Editing a nanobody against Acinetobacter TonB

The target is the protein TonB from Acinetobacter: MQKQTAETTQKSTQQNTSVPEEKFDVSNYKPANKAPPKYPEQALDRRLEGDCTIAYTVNAQGRVENPKAQGDCHPLFVRPALQAAKQFQYQPRKVNGQAVAVQNVKNTFQFRLAGAS

The starting nanobody, numbered sequentially and not by an antibody scheme, is: QVQLVESGGGLVQAGGSLRLSCAASGRTDSLKIMGWFRQAPGKEREIVGAISLRYHVRYYADSVRGRVTISRDYAQNTVYLQMNSLKPEDTAVYYCAAMTSSDMDIIFDPSEWDYWGQGTQVTVSS

The predicted pose of the binder on its target:
């Protein structure tokens, strides 16, 4: 039986309408916790691997809002990637002492199978 | 309608690496899956791996999983097979192939693949 693994990789953009853009680096804005997504059974059965990037807003409470799979994410990986992204918690970003939302935060989930021994 | 040309084969010592390339030309917009097969002397042609061109979902045969990676270069219509930690049993002629079907369930049957390259020899010495 092959071991199943799923890994996450955060991708981000510098486009953010609710945070001053000149000094904010979204690529360094990472969740405090990174639980891996569940590997879907249909992909396990067929030994399929892939990546799924989820984009979302992190609200002023550090929680994920409006997670959306990007167009290159295969339907088999969409639901487990969305479910994993919804569990992320971030340290809220503060500007002038006020918590603010961060737009266009991305995370890429990597679905990989272990090699046979 | 579609031509596939492999390159990158050769002689390498066990433990070494090779990167195979498959350049697709012609009516490539009809292609949905590309992949690699190999045929060792006296054996049947077998799948090494495949990639769906829209979603980049990948399949690798268990005999090579963990040692190979398939990637794609959109700008050049080229698919690569990076092979690492090569073993003498990896010695074979490697063929690039392409399908107009998007069905990842039929990739194991060579007769389901619409286009084939002429093959490139990979020899792994011990």
């Amino acid at each position: 039986m092959q071991k199943q693994t799923a890994e996450t990789t955060q991708k981000s953009t510098q486009q953010n309408t609710s945070v001053p853009e000149e000094k904010f680096d979204v690529s360094n804005y990472k969740p405090a916790n990174k639980a891996p997504p569940k590997y879907p059974e249909q992909a396990l059965d067929r030994r399929l691997e892939g990546d799924c990037t989820i984009a979302y807003t992190v609200n002023a409470q550090g929680r994920v809002e409006n997670p959306k799979a990007q167009g290159d994410c295969h339907p088999l990986f969409v639901r487990p990637a969305l479910q994993a992204a919804k569990q992320f918690q971030y340290q809220p970003r503060k500007v002038n002492g006020q918590a603010v939302a961060v737009q266009n935060v991305k995370n890429t989930f990597q679905f990989r199978l272990a090699g046979a021994s | 309608q579609v031509q596939l040309v492999e390159s990158g084969g050769g002689l390498v010592q066990a433990g070494g690496s090779l990167r195979l390339s498959c350049a697709a030309s012609g009516r490539t917009d009809s292609l949905k899956i590309m992949g690699w097969f190999r045929q060792a002397p006296g054996k049947e042609r077998e799948i090494v791996g495949a990639i769906s061109l829209r979603y980049h979902v990948r399949y690798y045969a268990d005999s090579v999983r963990g040692r190979v990676t398939i990637s794609r270069d959109y700008a050049q219509n080229t698919v690569y097979l990076q092979m690492n930690s090569l073993k003498p049993e990896d010695t074979a002629v490697y063929y690039c192939a392409a399908m107009t079907s998007s069905d990842m369930d039929i990739i194991f049957d060579p007769s389901e693949w619409d286009y084939w390259g002429q093959g490139t020899q990979v020899t792994v010495s011990s």

All structures and binding effects here are computed predictions, not experimental results.

Round 1 makes three edits in the binder's CDR2 loop: R54E, R58S and Y59I. The variant scores far below the start and has no reliable placement on TonB. Originally R54 grazes the target's D72, R58 forms a backbone hydrogen bond with its E49, and Y59 rests against its R47. Glutamate near D72 may be repelled, but the three effects cannot be separated.

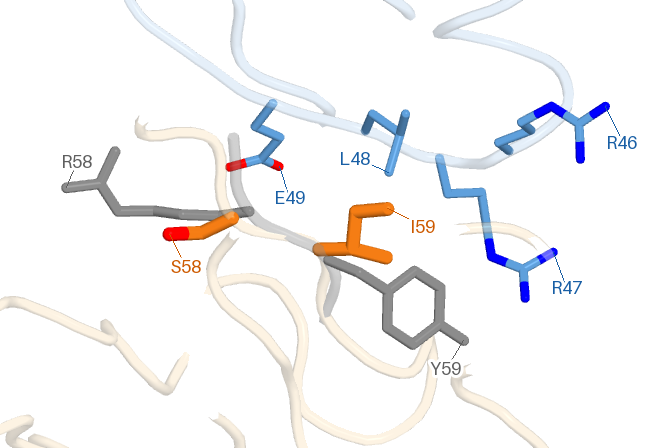
R58S and Y59I overlaid on the earlier pose near target R46 to E49, with old side chains gray, new ones orange and target residues blue. Only one of the repeated predictions is pictured each time, with dashes for its possible hydrogen bonds; the discussion ignores those that don't recur across predictions.

Round 2 returns to the start and tries Y55L with Y59T. Predicted affinity falls sharply, and the binding mode becomes uncertain. The binder's Y55 normally lies across the target's D72, C73, H74 and P75. A flat aromatic ring can cover such a stretch of loop broadly, which leucine may fail to do, and threonine offers R47 less surface too.

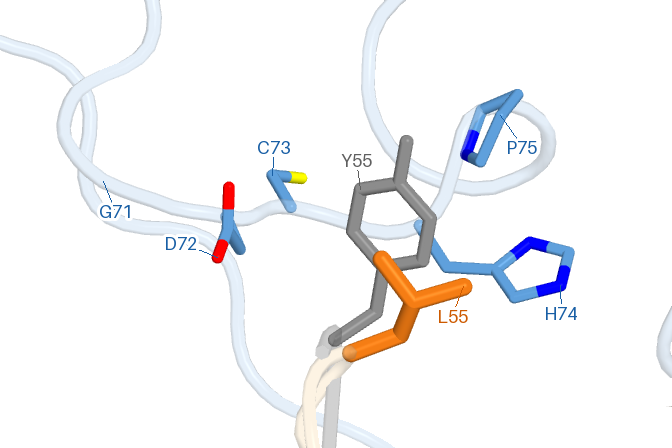
Y55L beside target G71 to P75.

Round 3 combines Y55Q, R58T and, in CDR3, P110A. It scores far below the start, with no dependable pose. P110 has no lasting contact with TonB, so suspicion falls first on CDR2, where flexible glutamine replaces the ring against the target's D72 to P75.

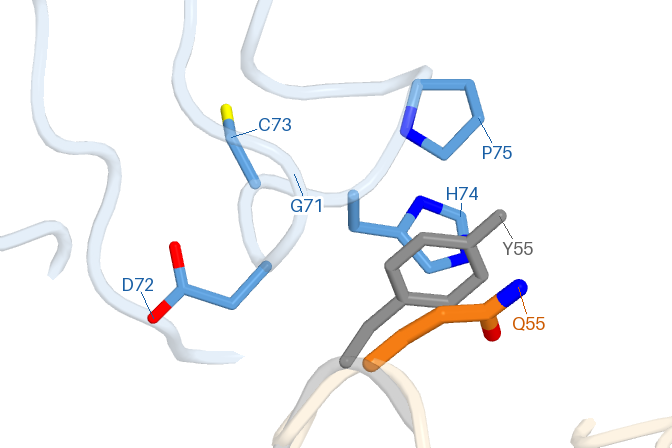
Y55Q overlaid on the earlier pose, with target G71 to P75.

With Y55R, R58S and D105N in round 4, predicted affinity drops steeply and no convincing complex forms in the model. Besides altering two CDR2 contacts, this removes the charge that lets D105, in CDR3, form a salt bridge with the target's R46. Arginine might seem a good partner for the target's D72, but it does not rescue this combination.

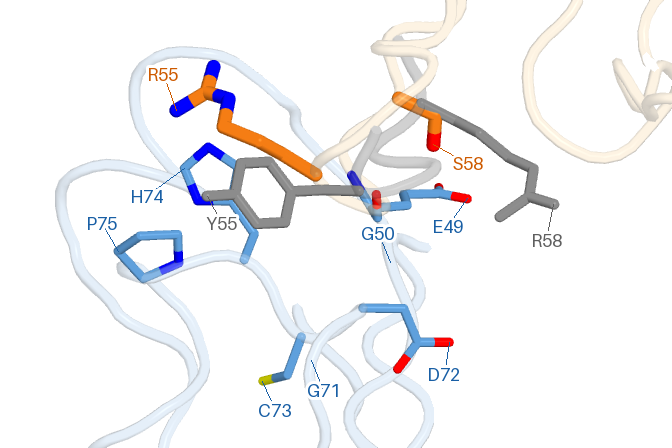
Y55R and R58S overlaid on the earlier pose, with target E49, G50 and G71 to P75.

Round 5 pairs R54I with Y59K and scores far below the start. I54 grazes the target's D72 as arginine did, while K59 stays against R47 and adds a hydrogen bond to the backbone of R46. Elsewhere the binder's V57 gains F77 but loses L48, Y55 loses C73, and the framework residue R65 no longer leans on R47. Lysine beside two target arginines may cost more than its hydrogen bond returns.

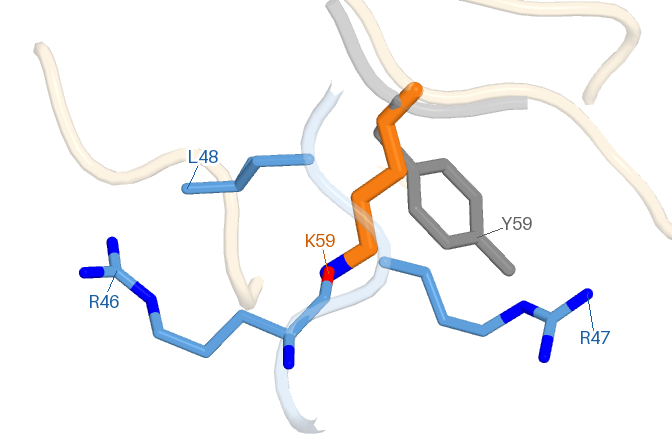
Y59K beside target R46, R47 and L48.

Y55V and H56G, in round 6, bring a large fall in predicted affinity and leave the pose unresolved. H56 only brushes the target's E49 and G50, so little direct contact is at stake there. Glycine may loosen the loop, though, and valine is probably too short to replace the tyrosine's coverage.

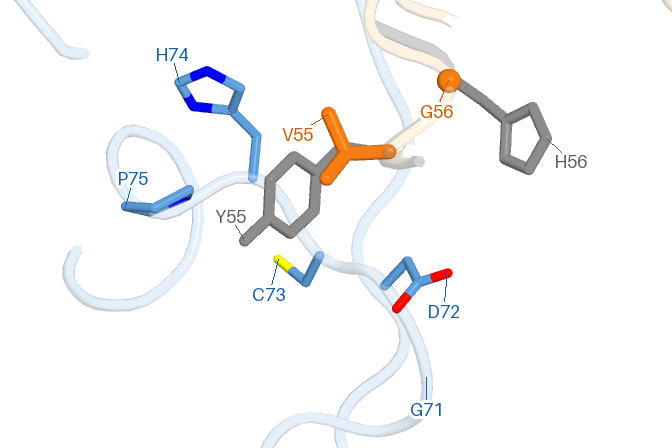
Y55V and H56G with target G71 to P75.

Round 7 edits CDR3 with M99L and S102D, and scores about level with the start. Neither position holds a contact with TonB before or after. The binder's V57 picks up the target's F77 without evident benefit, and the edits are not kept.

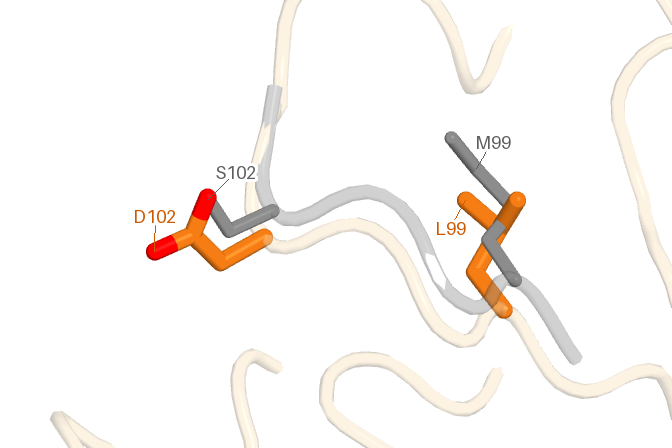
M99L and S102D, with no target residue close enough to be drawn.

In round 8, R54H, V57S and R58S send predicted affinity far down, and the model cannot place the binder with confidence. V57 ordinarily sits against the target's L48 and H74. Small, polar serine is plausibly a poor match for that partly greasy surface, although both arginine edits could contribute.

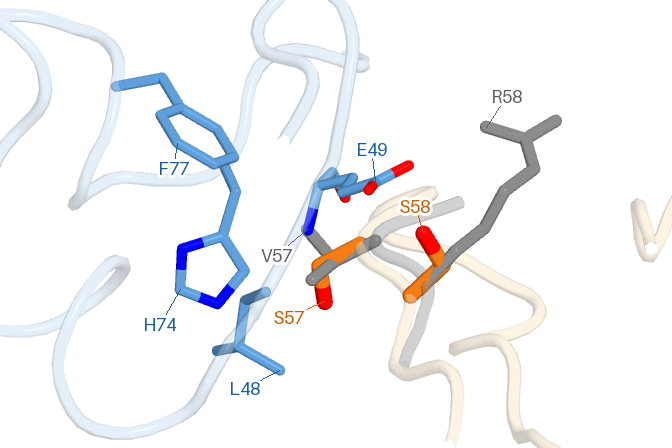
V57S and R58S overlaid on the earlier pose, with target L48, E49, H74 and F77.

Round 9 tries R54K, V57T and Y59L, and scores below the start. K54 still just reaches the target's D72. T57 keeps H74 but trades L48 for E49 and F77, and L59 only skims R46, R47 and L48 where tyrosine lay firmly against R47. Looser packing around R47 and L48 is a likely cost of these conservative swaps.

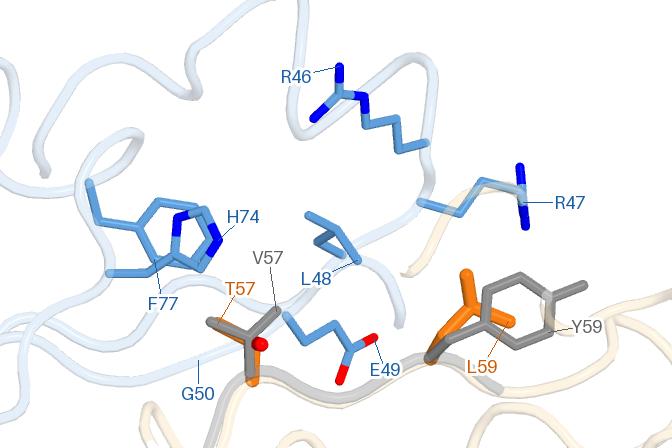
V57T and Y59L with target R46 to G50, H74 and F77.

Round 10 brings Y55H, V57I and Y59Q. Predicted affinity falls a long way, and no trustworthy pose remains. Histidine keeps a ring and isoleucine stays hydrophobic, yet the side chains facing the target's R47, L48 and D72 to P75 all change shape at once. Similar chemistry is apparently not enough here.

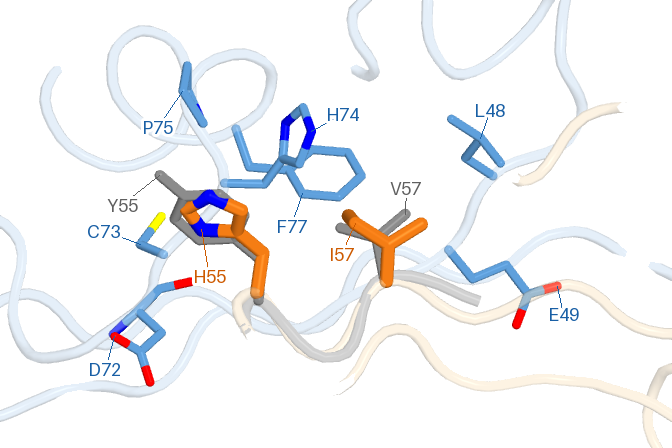
Y55H and V57I with target L48, E49, D72 to P75 and F77.

R54A, Y55P and H56N make up round 11, which scores far below the start and has no settled binding mode. Positions 54 and 56 have only light contacts to lose. Proline both removes the ring lying against the target's D72 to P75 and constrains the backbone, so it is the likeliest cause.

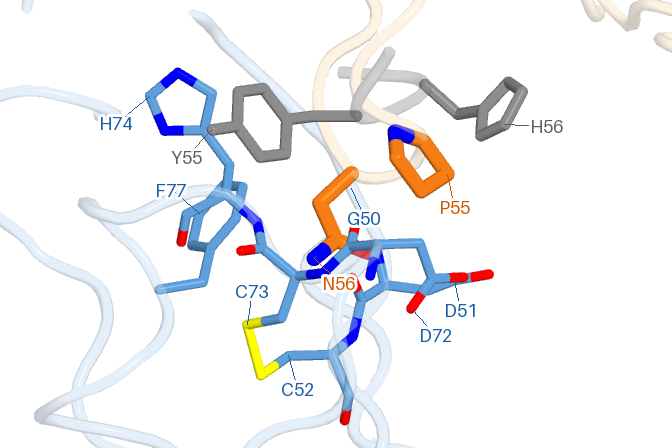
Y55P and H56N overlaid on the earlier pose, with target G50 to C52, D72 to H74 and F77.

Round 12 joins Y55P to V57D and R58Y. Predicted affinity plunges, and the pose is uncertain. Along with the proline, this puts a negative charge where valine met the target's L48, close to the acidic E49, which is probably unfavorable on both counts.

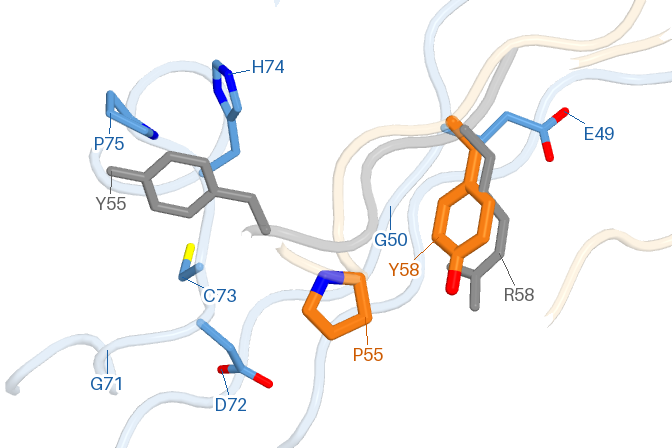
Y55P and R58Y overlaid on the earlier pose, with target E49, G50 and G71 to P75.

Round 13 introduces D29S in CDR1 with S52F and H56R in CDR2. Predicted affinity rises, and all three edits carry forward in the best design so far. Where histidine only brushed the target's E49 and G50, R56 lies against D51 and D72, makes backbone hydrogen bonds with both, and forms a salt bridge with D51. A long, positive side chain suits this acidic pair.

The binder's S29 and F52 make no persistent contact, and V57 adds the target's F77, as it did without benefit in round 7. H56R is therefore the most plausible source of the gain, though it is not tested alone.

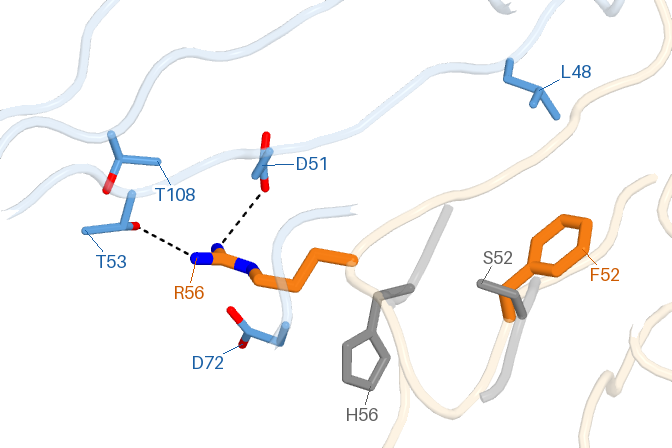
H56R and S52F with target L48, D51, T53, D72 and T108.

Round 14 adds R54N and, in CDR3, W113Y. It scores above the round 13 design, so both edits stay in the best design so far. N54 grazes the target's D72 just as arginine did, and the binder's position 113 has no regular contact either way. Elsewhere, Y59 gains the target's L48 and M104 gains L76. The loops may settle differently, but the edited residues' own contacts do not explain the improvement.

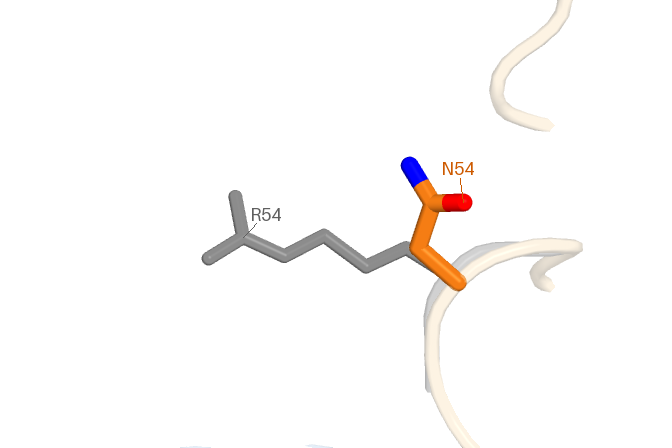
R54N, with no target residue close enough to be drawn.

Round 15 applies F52V and D105S to the round 14 design. Predicted affinity falls heavily, and the model loses a clear pose. Serine cannot keep the salt bridge from D105 to the target's R46. F52 by now lightly touches the target's L48 and H74, and its bulk may support CDR2, so either edit could matter.

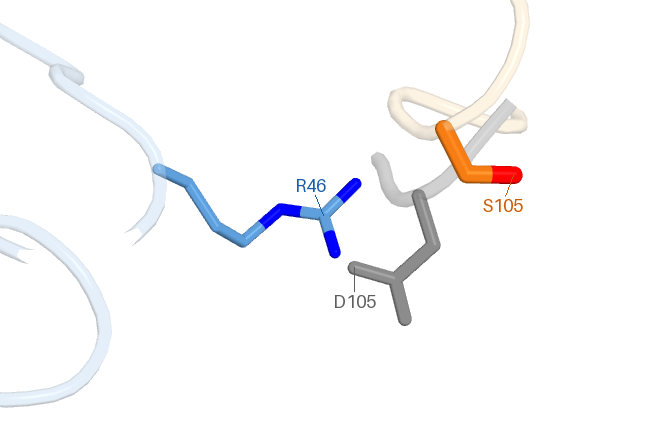
D105S beside target R46.

V57H, M104F and I107F, in round 16, score far below the best design so far, without a credible pose. V57 fits against the target's L48, H74 and F77, M104 against R46, L48 and L76, and I107 just reaches L48. Three rigid rings converging around that leucine may simply crowd it.

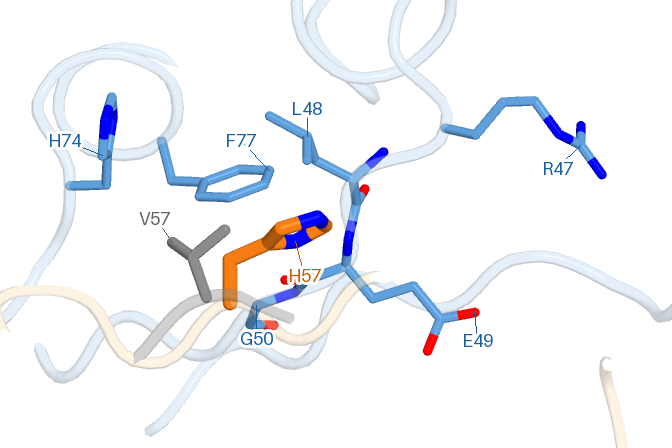
V57H overlaid on the earlier pose, with target R47 to G50, H74 and F77.

Round 17 tries Y55W with R58D. Predicted affinity ends up far under that of the best design so far, and the placement is unreliable. Tryptophan is aromatic but may be too large for the tyrosine's site on the target's D72 to P75. Aspartate could in principle keep the backbone bond to E49, but it brings a like charge close to that glutamate.

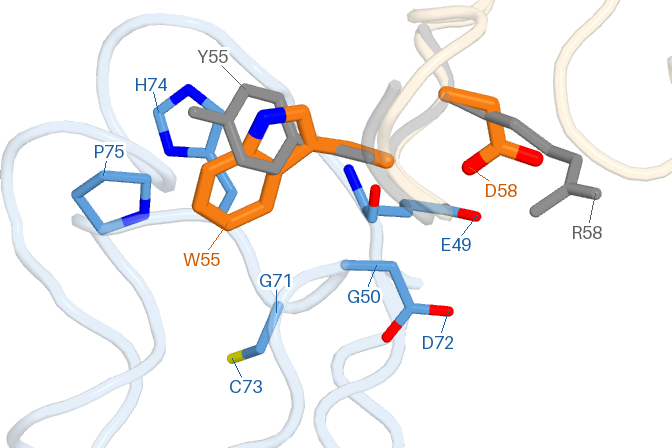
Y55W and R58D overlaid on the earlier pose, with target E49, G50 and G71 to P75.

Round 18 combines Y55L and R58I, and scores far below the best design so far, with no well-defined pose. As in round 2, leucine replaces the ring against the target's H74 and P75. The binder's R58 bonds to E49 through its backbone, so any cost of isoleucine may lie in loop shape or lost positive charge.

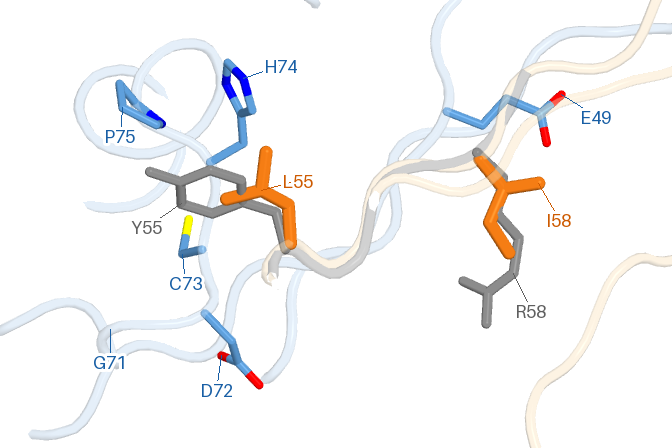
Y55L and R58I overlaid on the earlier pose, with target E49 and G71 to P75.

The best design overall comes from round 14 and carries D29S, S52F, R54N, H56R and W113Y. It scores far above the start and has a confidently predicted interface. Its sequence is: QVQLVESGGGLVQAGGSLRLSCAASGRTSSLKIMGWFRQAPGKEREIVGAIFLNYRVRYYADSVRGRVTISRDYAQNTVYLQMNSLKPEDTAVYYCAAMTSSDMDIIFDPSEYDYWGQGTQVTVSS

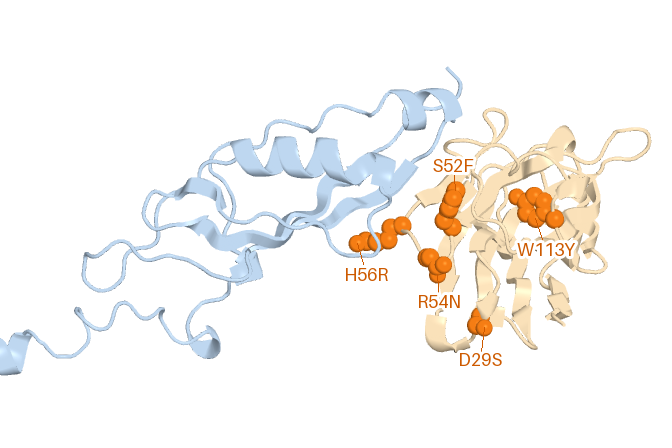
The whole final complex, with TonB pale blue, the binder pale orange and side chains that differ from the start as orange spheres.

For this target, the predictions favor a CDR2 with tyrosine at 55 across TonB's D72 to P75, arginine at 56 against D51 and D72, and compact, hydrophobic valine at 57 against L48, H74 and F77. They also favor keeping R58, whose backbone bonds to E49, and the ring of Y59 against R47 and L48. Position 54 is peripheral and accepts a neutral asparagine.

Outside CDR2, the favored design places flexible, nonpolar M104 against the target's R46, L48 and L76. Complementary charges complete the interface: the binder's D105 pairs with R46, and its framework residues D62 and R65 pair with R47 and E49, although those two are never edited.

The predictions argue against replacing Y55, R58 or Y59, putting polar or bulky groups around the target's L48, and removing the negative charge at 105. Every round changes several residues together, so these warnings are firmer as patterns than as verdicts on any single edit.